Side-chain edits to a minibinder against a lasso peptide biosynthesis B2 protein

The surface this binder covers on its target, a lasso peptide biosynthesis B2 protein from Gammaproteobacteria, is made of short helical stretches, several strands and a long loop. The 65-residue binder lays its first helix across the helices and strands, while its first strand and third helix meet the loop. All structures and outcomes here are computed, and none has been tested experimentally.

Target sequence: MLRKLKTFQALPSEQKRLFLQAYRLLGTMRFAILTRKFKSLVSGLELHREAYEQQPLTEEDLATAHQIGWAVRKAAQFTPWQSTCLVQVLAAQHMLYQRGIAGAFYLGATNAGKSEQQQTLSAHAWLKCNRDFITGEPGHEQFTVVSTFSWL

Starting binder: MSAYAFQFLHSFNSNGGEVIIVNGKLFIRIGDKVLSKEEFLELAKKKLSEEDYEEFYEWLEKQIN

Structure prediction before any mutation:
């Protein structure tokens, strides 16, 4: 506990701000997911049912996007609630949109491969800016995209 | 499968729920509780609109068959 607080206090001011914003948004998005219909959460986004090709971003915007990804993933380690992959995607999307940085997030479900063995049905969400993963990269390969949402 | 059906499955998984297919047979568990296929589908029906439930049901049947 003390070591982690000391590490936080040594962070640059911008990283501290991003972390605190991410922490609060993880709570806000967790509450929203539990209390609101998903349609209302994504109403301001563009839905794509087919492959979506993102436009290039400046190196500055990509660097900021990666800092946001770090802040969301790091803050999620310390929340007392479940900051799931969808919670993280929504928090990161809000932070990116607020700064005018374009991106897309993806909702995927496991493919029903023809196997005589055990298969677990699950859902995963991940977010990318241009070609770079911002949140949700681990394990995304196991999922088939069912919906893509973009902004800007 | 619709994004709304995605949220149902995601929420179920996030609350400790597991949905497993073994040799074309559906097994559902949440915590210490085992659910029948009918009980699971009834839960989905309560959480989803009729349109979203139908999409979820069709998707689930594709995974089983």
């Amino acid at each position: 506990m003390l070591r982690k607080l000391k590490t936080f206090q040594a962070l640059p001011s911008e990283q501290k701000r991003l972390f605190l914003q991410a922490y609060r948004l993880l709570g806000t998005m967790r509450f929203a997911i539990l209390t609101r219909k998903f349609k209302s959460l994504v109403s301001g986004l563009e839905l794509h049912r087919e492959a979506y090709e993102q436009q290039p971003l400046t190196e500055e915007d990509l660097a900021t996007a990666h800092q946001i990804g770090w802040a969301v993933r790091k803050a999620a380690q310390f929340t007392p609630w479940q900051s799931t992959c969808l919670v993280q995607v929504l928090a990161a999307q809000h932070m990116l949109y607020q700064r005018g940085i374009a991106g897309a997030f993806y909702l995927g479900a496991t493919n029903a491969g023809k196997s005589e063995q055990q298969q677990t049905l699950s859902a995963h969400a991940w977010l990318k800016c241009n070609r770079d993963f911002i949140t949700g990269e681990p394990g995304h390969e196991q999922f088939t995209v069912v919906s893509t949402f973009s902004w800007l | 499968m619709s994004a709304y059906a995605f949220q149902f499955l995601h929420s179920f998984n996030s609350n400790g729920g597991e949905v497993i297919i073994v040799n074309g047979k559906l097994f559902i568990r949440i915590g210490d509780k085992v659910l029948s296929k009918e009980e699971f589908l009834e839960l989905a029906k309560k959480k989803l609109s009729e349109e979203d439930y139908e999409e979820f049901y069709e998707w689930l049947e594709k995974q089983i068959n």

Each round edits the working design, the best binder so far, and is compared with it.

Round 1 is L9K/I20N, and the complex is predicted to form far less readily. The binder's Leu9, in the first helix, rests on target Ser122 and Ala123, and its Ile20, in the strand, on target Gln118. Making both polar plausibly costs nonpolar contact, though the variant has no reliable pose to inspect.

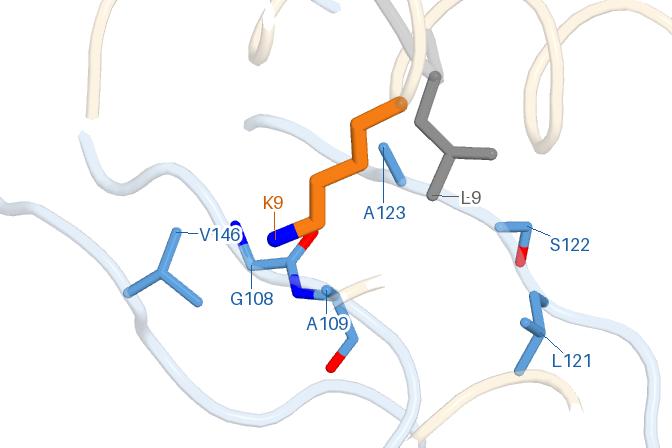
L9K laid onto the earlier pose near target Leu121, Ser122 and Ala123, with the old side chain gray, the new orange and target residues blue. Only one of the repeated predictions is pictured each time, with dashes for its possible hydrogen bonds; the discussion ignores those that don't recur across predictions.

Following A3Q/N13I in round 2, predicted binding is much weaker. In the first helix, Ala3 touches target Phe38 and Asn13 hydrogen-bonds to the backbone of target Ala123. Isoleucine's side chain cannot make that bond, but the placement is too uncertain to blame either edit.

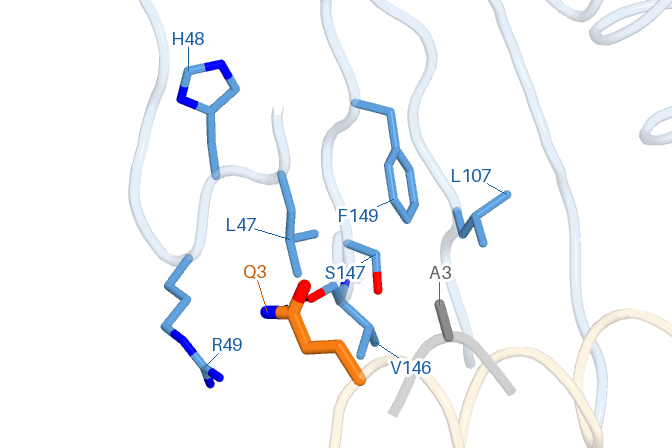
A3Q with target Leu107, Val146 and Phe149.

In round 3, F6L/N23H is likely detrimental to binding. The binder's Phe6 lies against target Leu107, Gly108, Ala123 and His124, while its loop residue Asn23 grazes target Glu116. Leucine may cover that patch less well, although no dependable pose emerges.

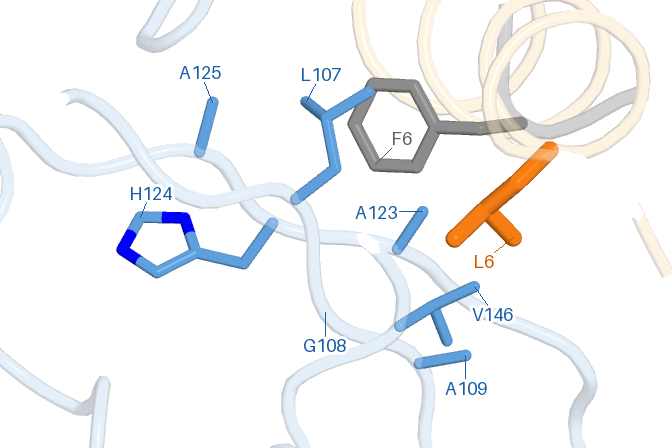
F6L with target Leu107, Gly108, Ala123 and His124.

If the binder takes A3N/S14P in round 4, the complex should form far less readily, and its geometry is uncertain. Ala3 turns polar beside target Phe38, and proline may distort the helix where the Ser14 backbone bonds to target Gln82.

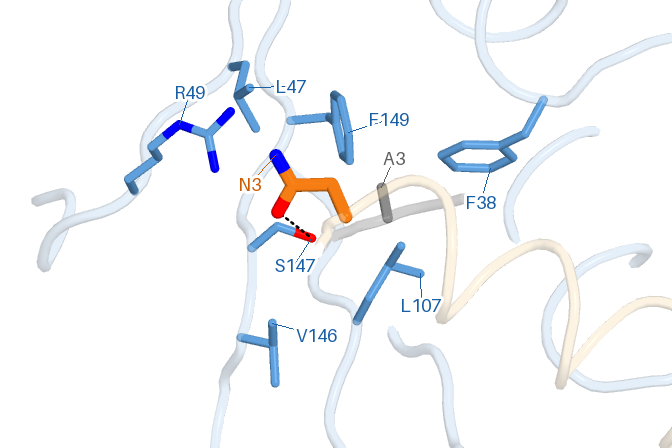
A3N with target Phe38, Leu107 and Phe149.

After L9H/N13L in round 5, modelled binding is much weaker, again without a settled pose. Both positions face target Ser122 and Ala123, and the edits may reverse what suits them, making position 9 polar and position 13 nonpolar.

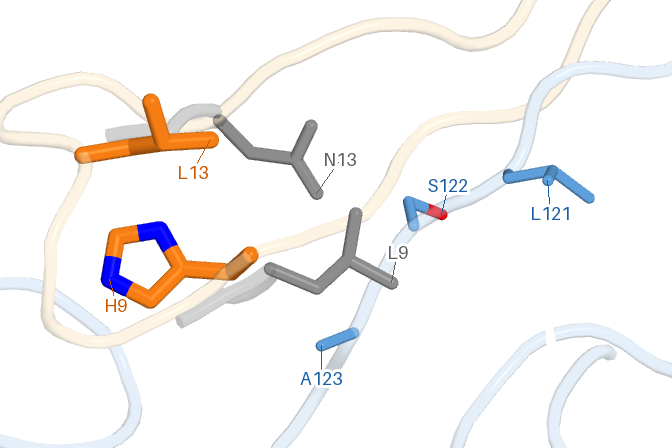
L9H/N13L laid onto the earlier pose beside target Leu121, Ser122 and Ala123.

Round 6, H10Y/V22K, is likely beneficial for binding. In the first helix, Tyr10 keeps histidine's hydrogen bond to target Thr84 and contact with Leu86, adding contact with Cys85 and a bond to the Leu86 backbone. In the strand, Lys22 meets target Gln118 as valine does. The longer, hydroxyl-tipped ring looks like the reason, though it is not tested alone. Both edits enter the working design.

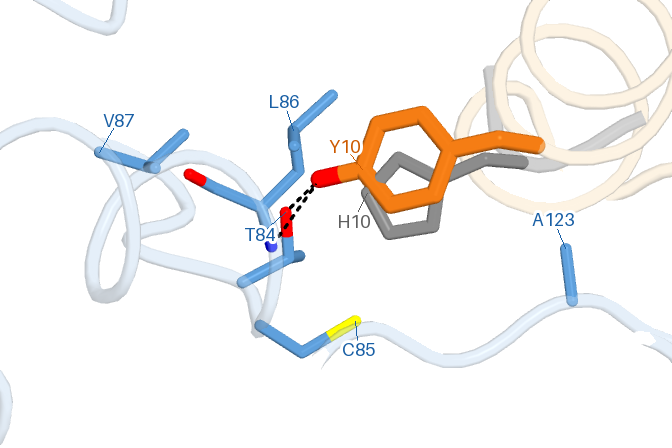
H10Y with target Thr84, Cys85 and Leu86.

With Y10Q/L60Q in round 7, the complex is expected to form far less readily and cannot be placed reliably. Glutamine can hydrogen-bond but lacks Tyr10's ring against target Cys85 and Leu86. Leu60 only brushes target Leu121, so its replacement might instead unsettle the binder's third helix.

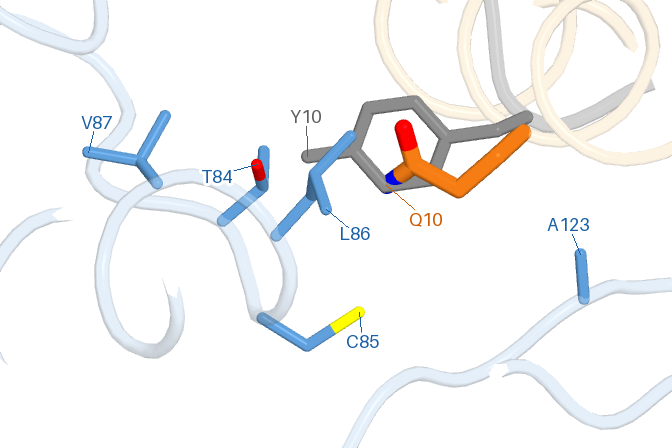
Y10Q with target Thr84, Cys85 and Leu86.

Following F6Y/I21Y in round 8, predicted binding is weaker. Tyr6 trades packing on target His124 for a bond to its backbone. Tyr21 keeps the strand's backbone pairing with target Gln119 but loses isoleucine's contact with Leu121. Binder Ala3 and Trp59 also lose contacts, suggesting that the added bulk shifts the fit.

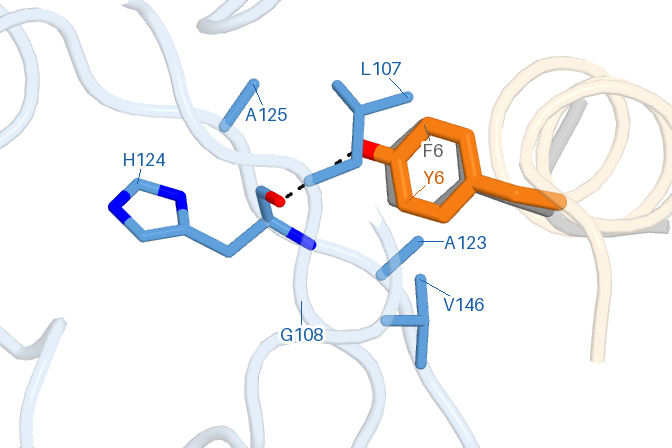
F6Y with target Leu107, Ala123 and His124.

Round 9, N13T/I20G, is likely detrimental. Thr13 loses asparagine's bond to target Ala123, and Gly20 has no side chain to lay on target Gln118. The binder's Ile21 also leaves target Leu121, perhaps because glycine loosens the strand.

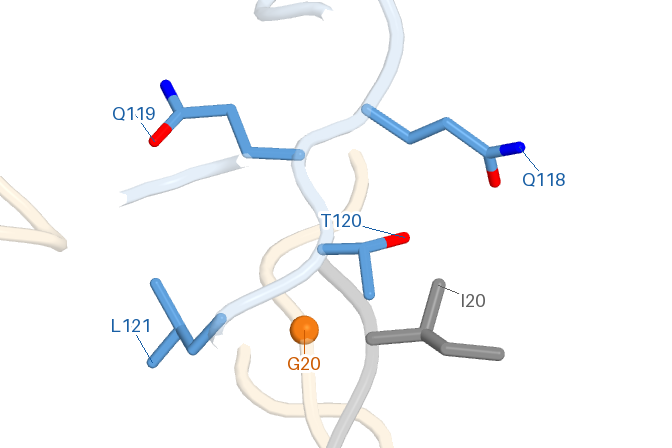
I20G with target Gln118, Gln119, Thr120 and Leu121.

If the binder undergoes A3I/F6L in round 10, the complex is predicted to form less readily. Ile3 adds target Ser147 to alanine's contacts, but Leu6 gives up target Leu107, Gly108 and His124 while picking up Ala109. Binder Tyr10 also loses its bond to target Thr84. As in round 3, leucine seems a poor substitute for the flat ring.

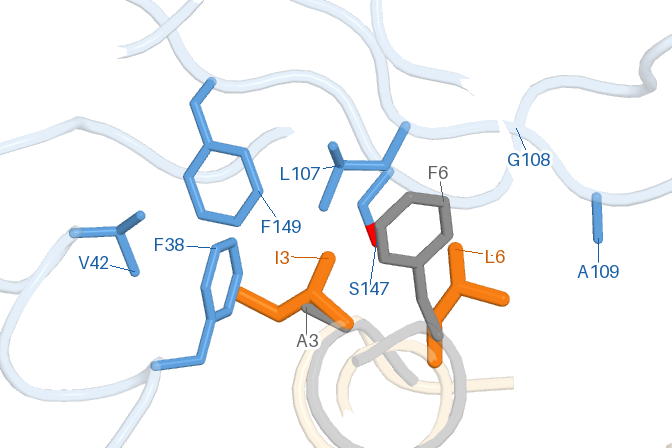
A3I/F6L with target Phe38, Leu107, Gly108 and Phe149.

After N13F/I20T in round 11, computed binding is weaker. Thr20 still touches target Gln118. Phe13 spreads over target Leu121, Ser122 and Ala123 but loses the bond to the Ala123 backbone. Every replacement of Asn13 removes its amide, which suggests that this bond matters more than extra surface.

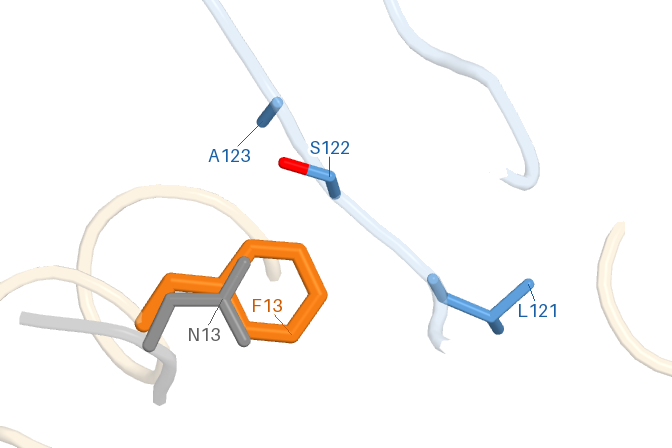
N13F with target Leu121, Ser122 and Ala123.

In round 12, Q7I/Q63L is likely detrimental to binding. Ile7 in the first helix still touches target Phe38, and Leu63 in the third still touches target Leu121. The glutamines' bonds to the target backbone at Phe38 and Ala112 are gone, however, probably leaving those backbone groups without good partners.

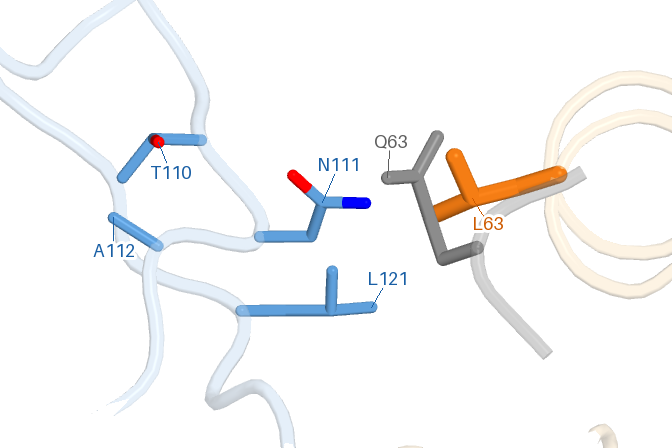
Q63L with target Asn111, Ala112 and Leu121.

With V19F/E55D in round 13, the complex should form far less readily, and no trustworthy pose is found. The binder's Val19 pairs backbones with target Leu121 and sits against its side chain, where a ring may not fit. Glu55, in the third helix, only skims target Arg49.

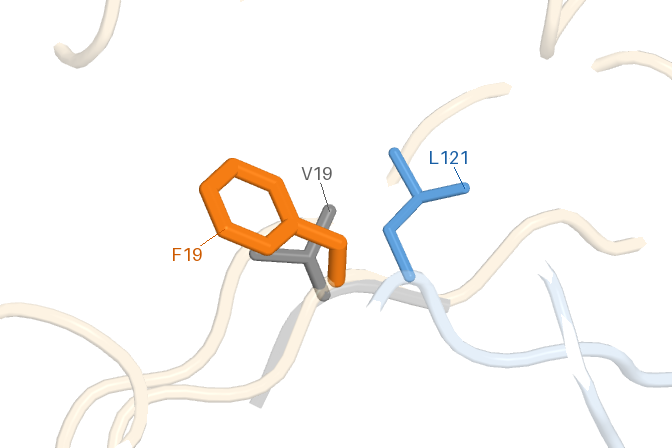
V19F with target Leu121.

Following L9H/Q63E in round 14, predicted binding is much weaker and the placement unclear. Position 9 again loses leucine, now beside target Leu121 as well. Glutamate lacks the amide NH that Gln63 probably donates to the backbone of target Ala112.

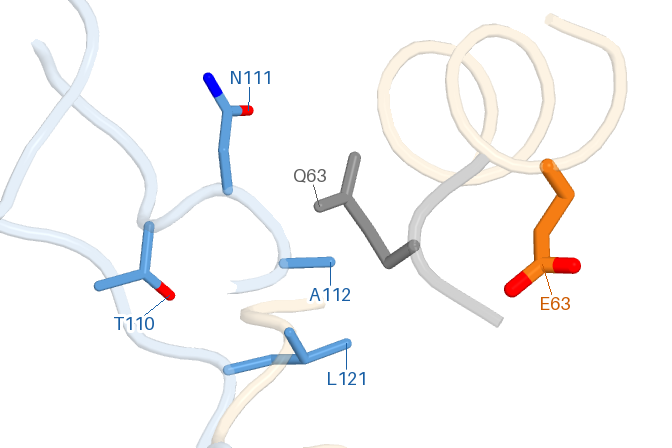
Q63E laid onto the earlier pose near target Asn111, Ala112 and Leu121.

Round 15, Y4N/S11L, is likely to be highly beneficial. Tyr4, in the first helix, rests on target Phe38 and Lys39, whereas Asn4 hydrogen-bonds to the backbone of both. Leu11 lightly touches target Ile33 and Leu34, where serine has no lasting contact. Binder Gln7 also gains bonds to the target backbone at Ile33 and Arg36, so the helix may be seating more closely. Both edits are carried forward.

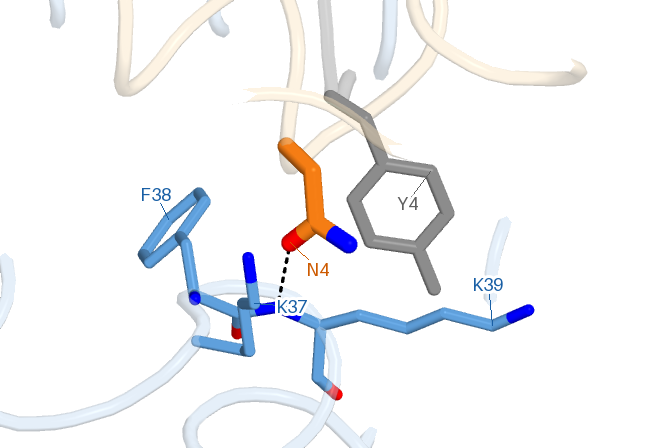
Y4N with target Lys37, Phe38 and Lys39.

If the binder takes V19I/I21Q in round 16, the complex is expected to form more readily. Ile19 keeps valine's contacts. Gln21 retains the backbone pairing and the contact with target Leu121, and adds hydrogen bonds to target Gln119 and the backbones of Gly113 and Ser115. Binder Asn23 now pairs with target Ser115 too. A flexible amide seems to suit this loop better than isoleucine or tyrosine, though Ile19 may contribute. Both edits stay.

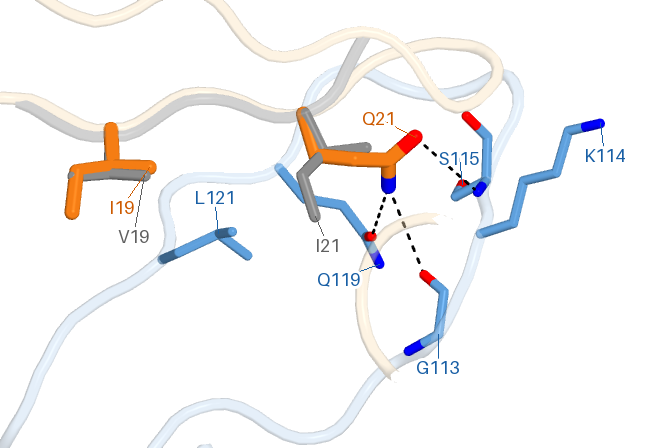
V19I/I21Q with target Gly113, Ser115, Gln119 and Leu121.

After M1L/N23H in round 17, modelled binding is weaker. At the binder's N-terminus, Leu1 keeps the contact with target Val146 and adds a backbone bond to Ser147. His23, however, loses the pairing with target Ser115, and Gln21 lets go of target Gly113, Lys114 and Ser115. The loosened loop is the likelier cause.

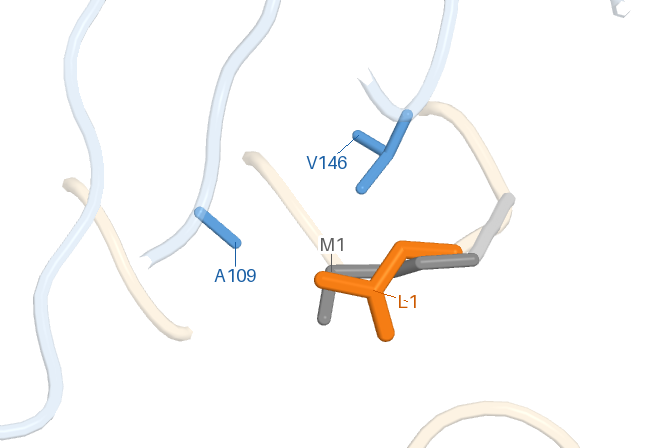
M1L with target Ala109 and Val146.

In round 18, N4Y/K22P is likely to be highly detrimental. Tyr4 touches target Phe38 but forfeits asparagine's backbone bonds. Pro22 loses lysine's packing against target Glu116 and Gln118 and may distort the strand, as Gln21 also loses its bond to target Gly113. Either edit could be responsible.

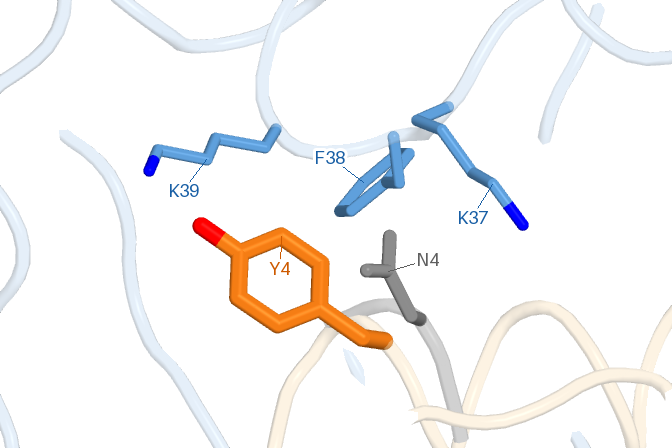
N4Y with target Lys37, Phe38 and Lys39.

The best design overall comes from round 16 and carries Y4N/H10Y/S11L/V19I/I21Q/V22K. It is predicted to bind far better than the start, with a confidently modelled interface.

Final binder: MSANAFQFLYLFNSNGGEIIQKNGKLFIRIGDKVLSKEEFLELAKKKLSEEDYEEFYEWLEKQIN

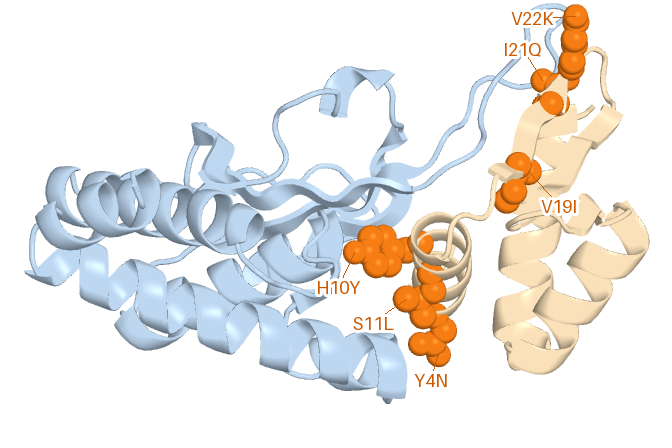
The whole final complex, with the target pale blue, the binder pale orange and side chains that differ from the start as orange spheres.

Since every round changes two positions, individual preferences remain inferences. The predictions favor a first helix with phenylalanine at 6 over target Leu107 and Gly108, leucine at 9 against target Ala123, and tyrosine at 10 reaching target Thr84 and Leu86. Around these, they favor amides that bond to exposed target backbone: binder Asn4 and Gln7 near target Phe38, Asn13 at target Ala123, and Gln21 and Gln63 along the long loop. The strand does best with a branched aliphatic residue at 19 against target Leu121, isoleucine at 20 and asparagine just beyond it at 23. Leu11 and Lys22 arrive with improvements, but their own share is unclear.

The predictions argue against replacing those amides with nonpolar side chains, putting polar residues at 9, enlarging Ala3, and placing rings at 19 or 21. They also disfavor proline or glycine where the binder's helix and strand meet the target.